# Refining a minibinder against a Brevundimonas anti-anti-sigma factor

The target is an anti-anti-sigma regulatory factor from the bacterium Brevundimonas, or possibly one domain of it. The site is a mostly helical surface mixing hydrophobic and polar side chains, and the binder is an 80-residue protein with three helices.

Target sequence: MTKRVLIDAALVVKNVVVLRQAILDAFEEDDTISLDLADEQPVDLCGLQLIESARRQARAVGKTLVLERPATEFRPVLDAAGFLTDATADDLQFWLHQGPAQ

Starting binder: SEEDYFSSNEDYYAYVKKEVDDFFENAEGSDDEIAKKFAKAAKEFKEALEDAEDPDPAEVKKIFEDYNDKVHEDFWGESA

Computed backbone of the complex, before any changes:
Amino acid sequence: MTKRVLIDAALVVKNVVVLRQAILDAFEEDDTISLDLADEQPVDLCGLQLIESARRQARAVGKTLVLERPATEFRPVLDAAGFLTDATADDLQFWLHQGPAQ
Amino acid sequence: SEEDYFSSNEDYYAYVKKEVDDFFENAEGSDDEIAKKFAKAAKEFKEALEDAEDPDPAEVKKIFEDYNDKVHEDFWGESA
């Protein structure tokens, strides 16, 4: 089953404790966790760090992390961190829901 | 907006520097232990970017991934 987690706070460093705990709680409930990132909230490099680290943690504990919607608010931060130049198919699908169908 | 891609490495580096400086200022003022770990990692990321002097996006991503590895170990409570 899939646990949908509403991320209703800015993906910035001052919220990182609350965001971390929400993700940890979701990992204990289901095998697939879908993060629903609010479009109107600011993001920064901490938000990118948190989500990328959560992707790795999900794989480490045998779970799947996905985004409920394309993370359009992350596009500037993704560019700043070099994620969009020569992006892998996995990164394009995860962040932007872009890539080969099938 | 039509700012998906940068027209030069200089424009890209200026953008990266601004994002890192803004992040560092926000993290530096926090009392939270997890935020301090992110600030430490952000400082290392900023220093690596400065050492590289005008890195292209592929180098920036590699540097980001290296420091993200450090955040991962410190962040999720997998204490050594």

All structures and binding outcomes here are computational predictions, and none has been measured.

At the start, the binder's third helix makes most of the interface. Its Phe64 lies against target Leu45, Ala81 and Phe83, while its Phe75 and Trp76 cover the surface around target Arg20 and Leu50. Each mutant is made from and compared with the working design, the best one so far. Mutations are always in the binder, and target residues are marked as such.

## 1. Positions 15, 65 and 72

With phenylalanine in place of Tyr15, aspartate in place of Glu65 and tyrosine in place of His72, computed binding stays about level. Tyr72 covers much the same surface as histidine, trading hydrogen bonding with target Ser53 for a bond to target Gln57. Phe15 and Asp65 make no lasting contact. The starting binder remains the working design.

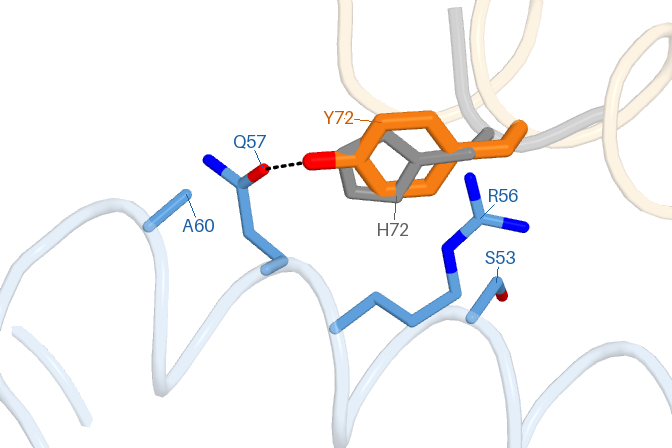
Tyrosine in place of His72 beside target Ser53, Arg56, Gln57 and Ala60, with the old side chain gray, the new one orange and target residues blue. In every panel, a dashed line is a polar contact in that particular model; the discussion ignores those that don't recur across predictions.

## 2. Positions 65 and 69

Prolines in place of Glu65 and Asp69 leave the prediction essentially unchanged. Neither proline holds on to the target, and the salt bridge from Asp69 to target Arg56 disappears. That bridge seems dispensable, although new contacts from Pro57 and Lys61 may compensate. The prolines are not kept.

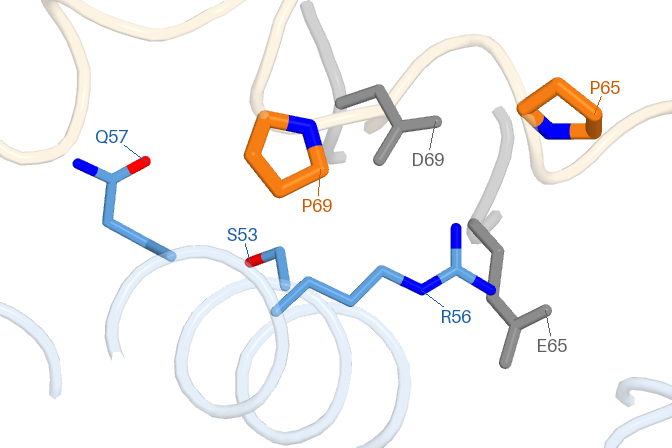
Prolines in place of Glu65 and Asp69 with target Ser53, Arg56 and Gln57, the old binder overlaid on the new pose.

## 3. Positions 15 and 57

A mutant with glycine in place of Tyr15 and threonine in place of Pro57 comes out about even in the prediction. Tyr15 has no stable contact to lose in this pose, and Thr57, like the proline, only grazes the target near its Thr85. The working design stands.

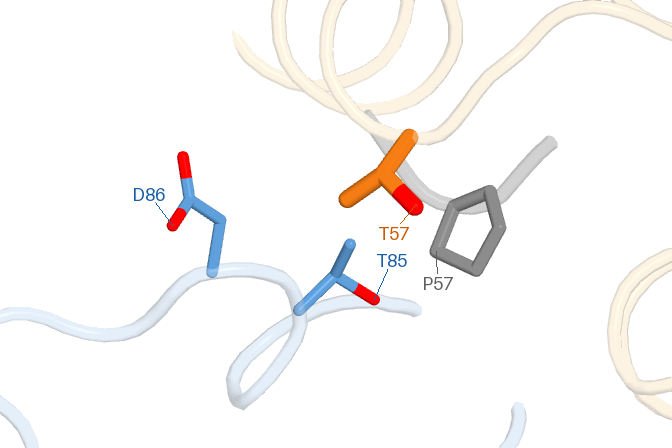
Threonine in place of Pro57 with target Thr85 and Asp86, the old binder overlaid on the new pose.

## 4. Positions 35, 72 and 76

With tyrosine in place of Ala35, tyrosine in place of His72 and phenylalanine in place of Trp76, computed binding goes up. The pose shifts. Where alanine makes no steady contact, Tyr35 lies against target Val13, Val16 and Val17 and hydrogen bonds to the backbone of target Val13 and Lys14. Tyrosine suits such a patch, offering a ring to the valines and a hydroxyl to the backbone.

Phe76 gives up tryptophan's hydrogen bonding to target Ser53 but covers most of the same surface, and Tyr72 again bonds to target Gln57. No mutation can be credited alone, and all three enter the working design.

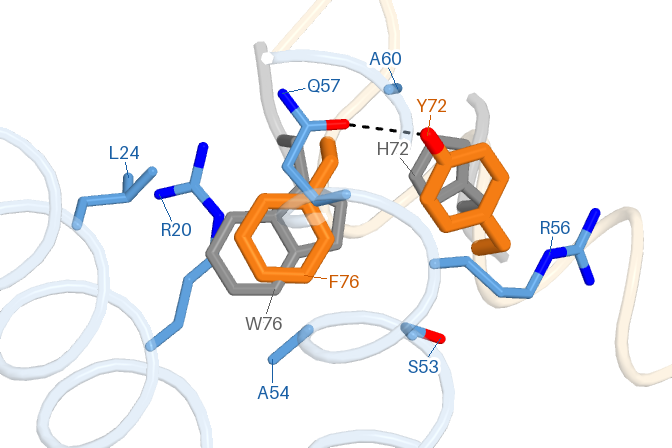
Phenylalanine in place of Trp76 and tyrosine in place of His72, with target Arg20, Leu24, Ser53, Arg56 and Gln57.

## 5. Positions 34 and 68

Leucine in place of Ile34 and threonine in place of Asn68 send computed binding down. In a shifted pose, Leu34 sits more firmly against target Val17 and Arg20. Thr68 touches target Glu52 and Arg56 but lacks asparagine's hydrogen bond to target Gln49, a plausible cost of losing the amide. Both mutations are dropped.

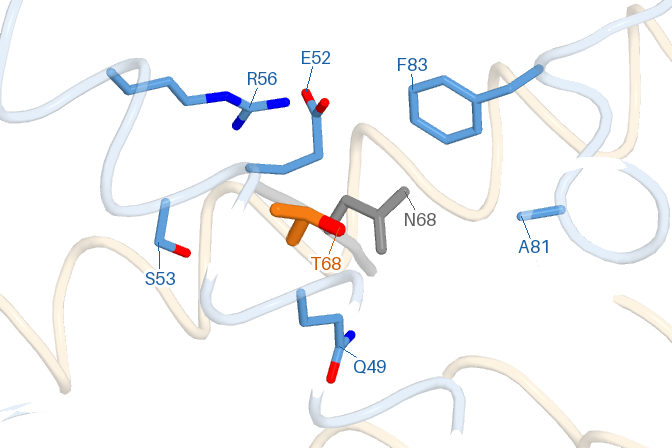
Threonine in place of Asn68, near target Gln49, Glu52, Ser53 and Arg56.

## 6. Positions 34, 72 and 76

Carrying valine in place of Ile34, tryptophan in place of Tyr72 and glutamine in place of Phe76, this mutant comes out far behind in the prediction. No reliable pose emerges, so contacts cannot explain the result. Polar glutamine may be a poor substitute for a ring resting on target Leu24 and Leu50, but the other mutations could matter too. None is kept.

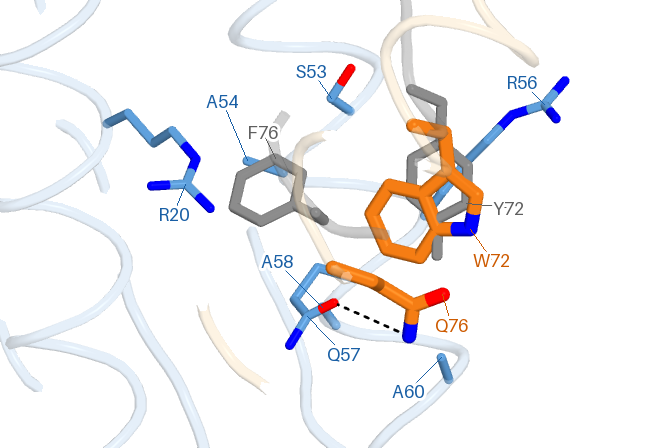
Tryptophan in place of Tyr72 and glutamine in place of Phe76, with target Arg20, Ser53, Ala54, Arg56 and Gln57.

## 7. Positions 75 and 80

With alanine in place of Phe75 and tryptophan in place of the binder's Ala80, computed binding goes down. Ala75 loses the ring's contacts with target Val16, Arg20, Leu50 and Ser53. The pose shifts, and the previously free end of the chain brings Trp80 onto the surface that Phe76 covers in the working design. This apparently fails to repay the loss of Phe75 and of some Tyr35 contacts. The mutant is set aside.

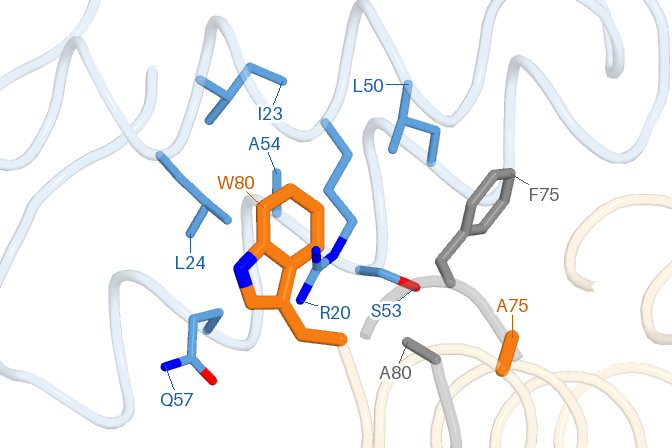
Tryptophan in place of binder Ala80 and alanine in place of Phe75 with target Arg20, Leu24, Leu50 and Ser53, the old binder overlaid on the new pose.

## 8. Positions 35 and 71

Glutamine in place of Tyr35 and alanine in place of Val71 make little difference to computed binding. The pose moves, and Gln35 retains only the contact with target Val17, while Ala71 still reaches target Gln49. Tyrosine's hydrogen bonds to the target backbone may therefore matter less than their tidy geometry suggests. The working design keeps Tyr35 and Val71.

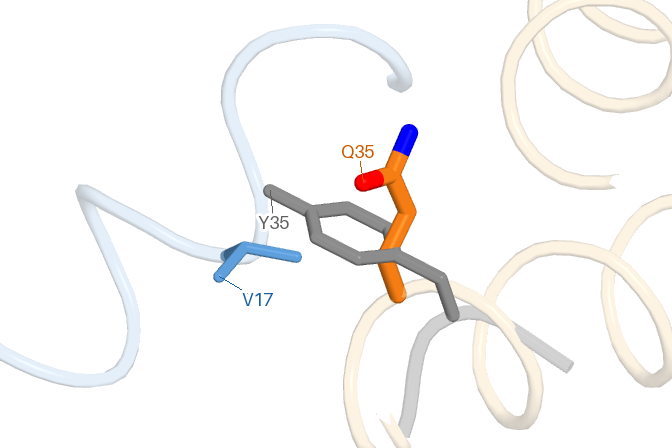
Glutamine in place of Tyr35 beside target Val17, the old binder overlaid on the new pose.

## 9. Positions 23 and 34

The mutant with isoleucine in place of Phe23 and phenylalanine in place of Ile34 comes out ahead in the prediction. Position 23 withdraws from target Cys46 and only brushes target Val13. Position 34 goes from a glancing touch to resting on target Val16 and Val17, while Tyr15 gains target Leu45. A ring may be more useful on the second helix, against these valines, though the mutations are not tested separately. Both are carried forward.

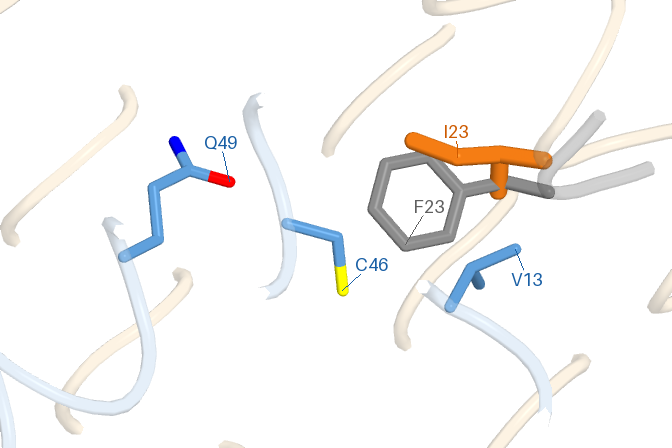
Isoleucine in place of Phe23, with target Val13, Cys46 and Gln49.

## 10. Positions 23, 38 and 80

With leucine in place of Ile23, isoleucine in place of Phe38 and serine in place of the binder's Ala80, computed binding holds roughly steady. Ile38 loses target Val13 and only skims target Cys46, but Leu23 settles against that valine, so the hydrophobic changes may cancel. Ser80 stays clear of the target. The working design is unchanged.

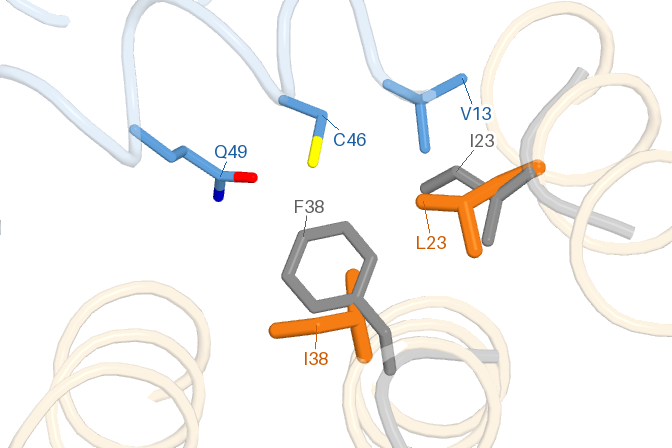
Isoleucine in place of Phe38 and leucine in place of Ile23, with target Val13, Cys46 and Gln49.

## 11. Positions 26 and 75

Aspartate in place of Asn26 and glutamine in place of Phe75 put this mutant behind in the prediction. Gln75 keeps its backbone hydrogen bond and its contact with target Arg20 but leaves target Val16, Leu50 and Ser53. As with alanine here, lost hydrophobic cover is a likely cause, although position 26 also loses target Lys14. Neither mutation is adopted.

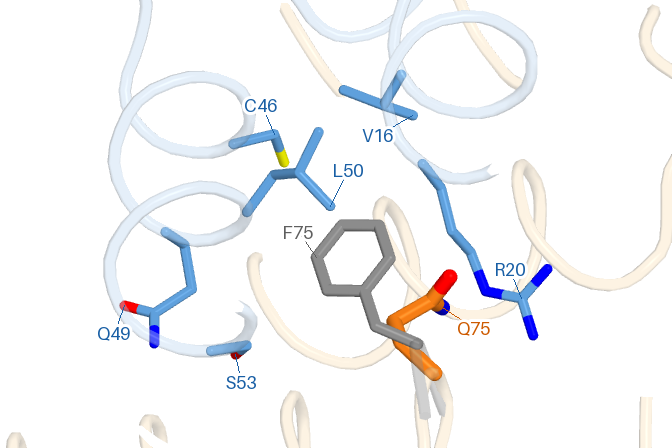
Glutamine in place of Phe75, among target Val16, Arg20, Leu50 and Ser53.

## 12. Positions 69 and 75

With tryptophan in place of Asp69 and methionine in place of Phe75, computed binding goes down sharply. Trp69 leans on target Arg56 without the salt bridge, and Met75 retains only the backbone hydrogen bond to target Arg20. Since mutant 2 tolerates losing the bridge, suspicion falls on position 75, where a flexible hydrophobic chain may not replace a flat ring. Tryptophan's bulk could also contribute. Both are discarded.

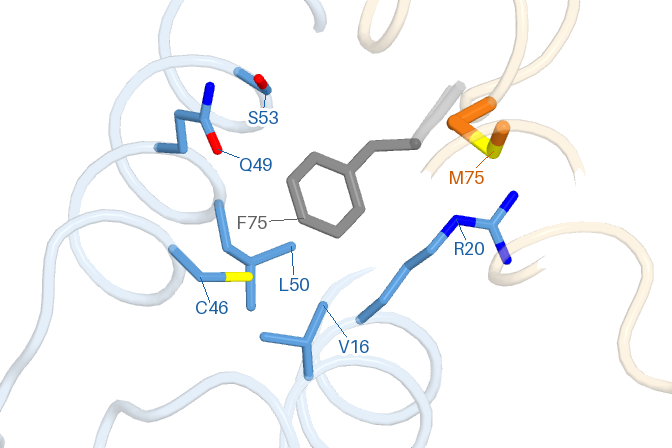
Methionine in place of Phe75, among target Val16, Arg20, Leu50 and Ser53.

## 13. Positions 23, 38 and 71

This mutant has serine in place of Ile23, alanine in place of Phe38 and leucine in place of Val71, and it comes out behind in the prediction. Ser23 touches target Val13 and hydrogen bonds to target Asp44, while Leu71 stays on target Gln49. Ala38 reaches neither target Val13 nor Cys46. Given that isoleucine is tolerated there, position 38 may need hydrophobic bulk, perhaps partly for the binder's own fold. The working design stands.

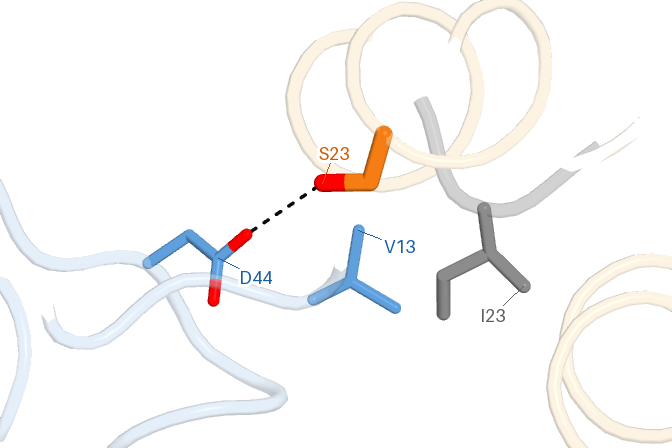
Serine in place of Ile23, beside target Val13 and Asp44.

## 14. Positions 34 and 72

Glutamine in place of Phe34 and tryptophan in place of Tyr72 take computed binding far down. Gln34 keeps target Val17 but loses target Val16. Trp72 leaves target Arg56 and Gln57 for target Val16, Cys46, Gln49 and Leu50, while Val71 and Phe75 each lose some contact. Despite its broad reach, the larger ring may be crowding its neighbors. Neither mutation is kept.

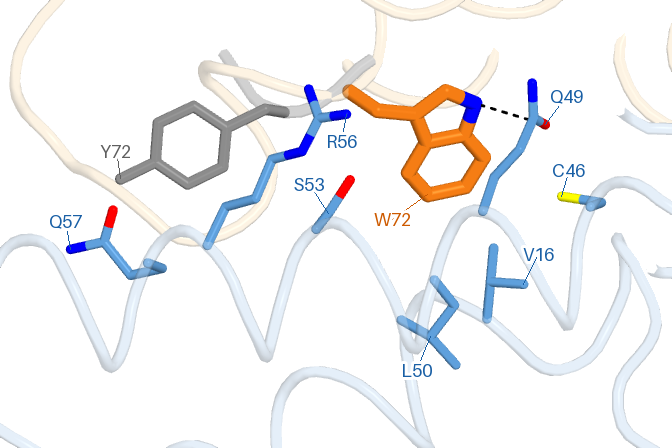
Tryptophan in place of Tyr72, with target Val16, Cys46, Gln49, Leu50, Ser53, Arg56 and Gln57.

## 15. Positions 6, 15 and 26

With proline in place of Phe6, phenylalanine in place of Tyr15 and glutamine in place of Asn26, computed binding goes up. Phe15 adds target Val77 and Ala81 to tyrosine's contacts with target Leu45 and Ala80, a nonpolar patch that plausibly suits a ring without a hydroxyl. The longer Gln26 reaches target Val13 as well as Lys14. Position 6 has no steady contact before or after.

Phe15 also appears in mutant 1, without engaging the target or bringing a gain, so any benefit probably depends on the pose. All three mutations join the working design.

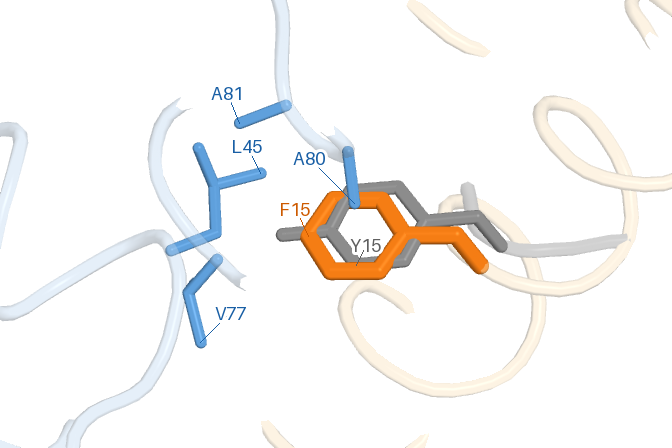
Phenylalanine in place of Tyr15, with target Leu45, Val77, Ala80 and Ala81.

## 16. Positions 4, 9 and 64

Glycine in place of Asp4, proline in place of Asn9 and glutamine in place of Phe64 leave the mutant far behind in the prediction. Gln64 keeps target Ala81 and Phe83 but loses target Leu45 and Gly82, and Tyr12 and Phe15 lose contacts nearby. An amide probably fits this hydrophobic patch poorly. Positions 4 and 9 lie off the interface, though proline could disturb the first helix. All three are dropped.

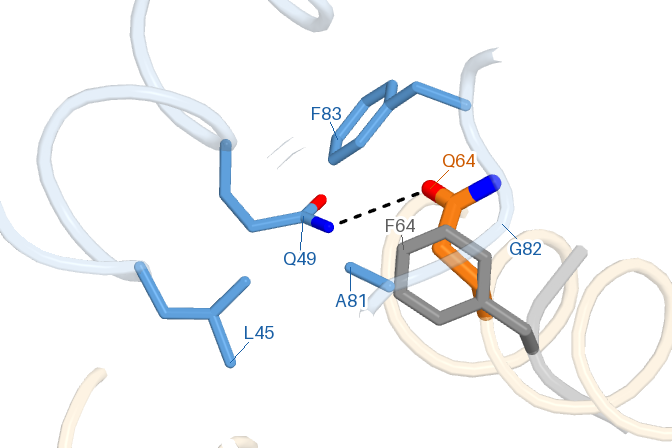
Glutamine in place of Phe64, with target Leu45, Gln49, Ala81, Gly82 and Phe83.

## 17. Positions 16, 68 and 71

With leucine in place of the binder's Val16, alanine in place of Asn68 and methionine in place of Val71, computed binding goes down steeply. Leu16 newly reaches target Leu45, Ala80 and Ala81, apparently at the expense of Phe15 and Tyr12. Met71 stays against target Gln49, but Ala68 loses the hydrogen bond to it, echoing mutant 5. These effects cannot be separated, and the mutant is not kept.

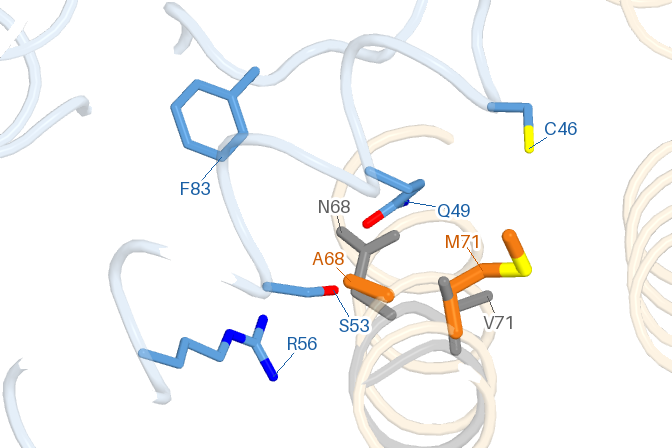
Methionine in place of Val71 and alanine in place of Asn68, with target Cys46, Gln49, Ser53, Arg56 and Phe83.

## What this target wants from a binder

The best design is mutant 15, which accumulates the mutations of mutants 4, 9 and 15. It comes out far ahead of the start in the prediction, with a confidently modelled interface.

Final binder: SEEDYPSSNEDYYAFVKKEVDDIFEQAEGSDDEFYKKFAKAAKEFKEALEDAEDPDPAEVKKIFEDYNDKVYEDFFGESA

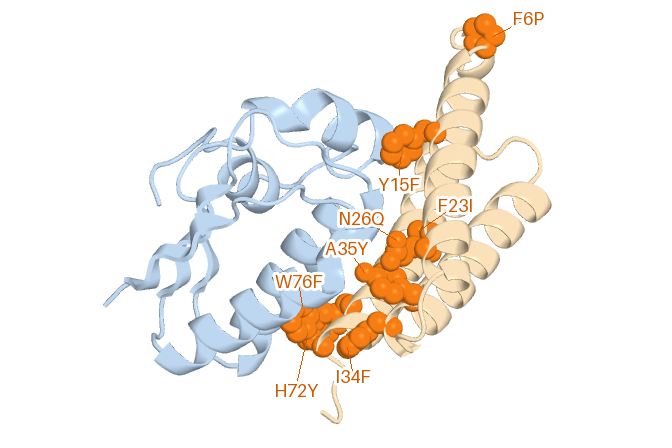
The final complex, with the target pale blue, the binder pale orange and side chains that differ from the start as orange spheres.

The predictions favor an aromatic face on the third helix: Phe64 against target Leu45 and Phe83, Phe75 against target Val16, Arg20 and Leu50, and Phe76 against target Leu24 and Leu50. The case for Phe75 is the most consistent, since mutants with alanine, glutamine or methionine there all fall behind. Between these patches, the favored residues offer hydrogen bonds, Asn68 to target Gln49 and Tyr72 to target Gln57, though histidine at 72 does about as well in the starting binder.

On the other helices, the predictions favor Phe15 on the nonpolar patch around target Leu45, with Gln26, Phe34 and Tyr35 around target Val13 and Val17 and a bulky hydrophobic residue at 38. Position 35 appears to tolerate glutamine, and the salt bridge from Asp69 seems optional.

They disfavor glutamine in place of the interface phenylalanines, tryptophan at 72, loss of the amide at 68, and larger side chains that gain contacts by displacing a neighbor's. Every mutant combines mutations, so each of these preferences remains an inference.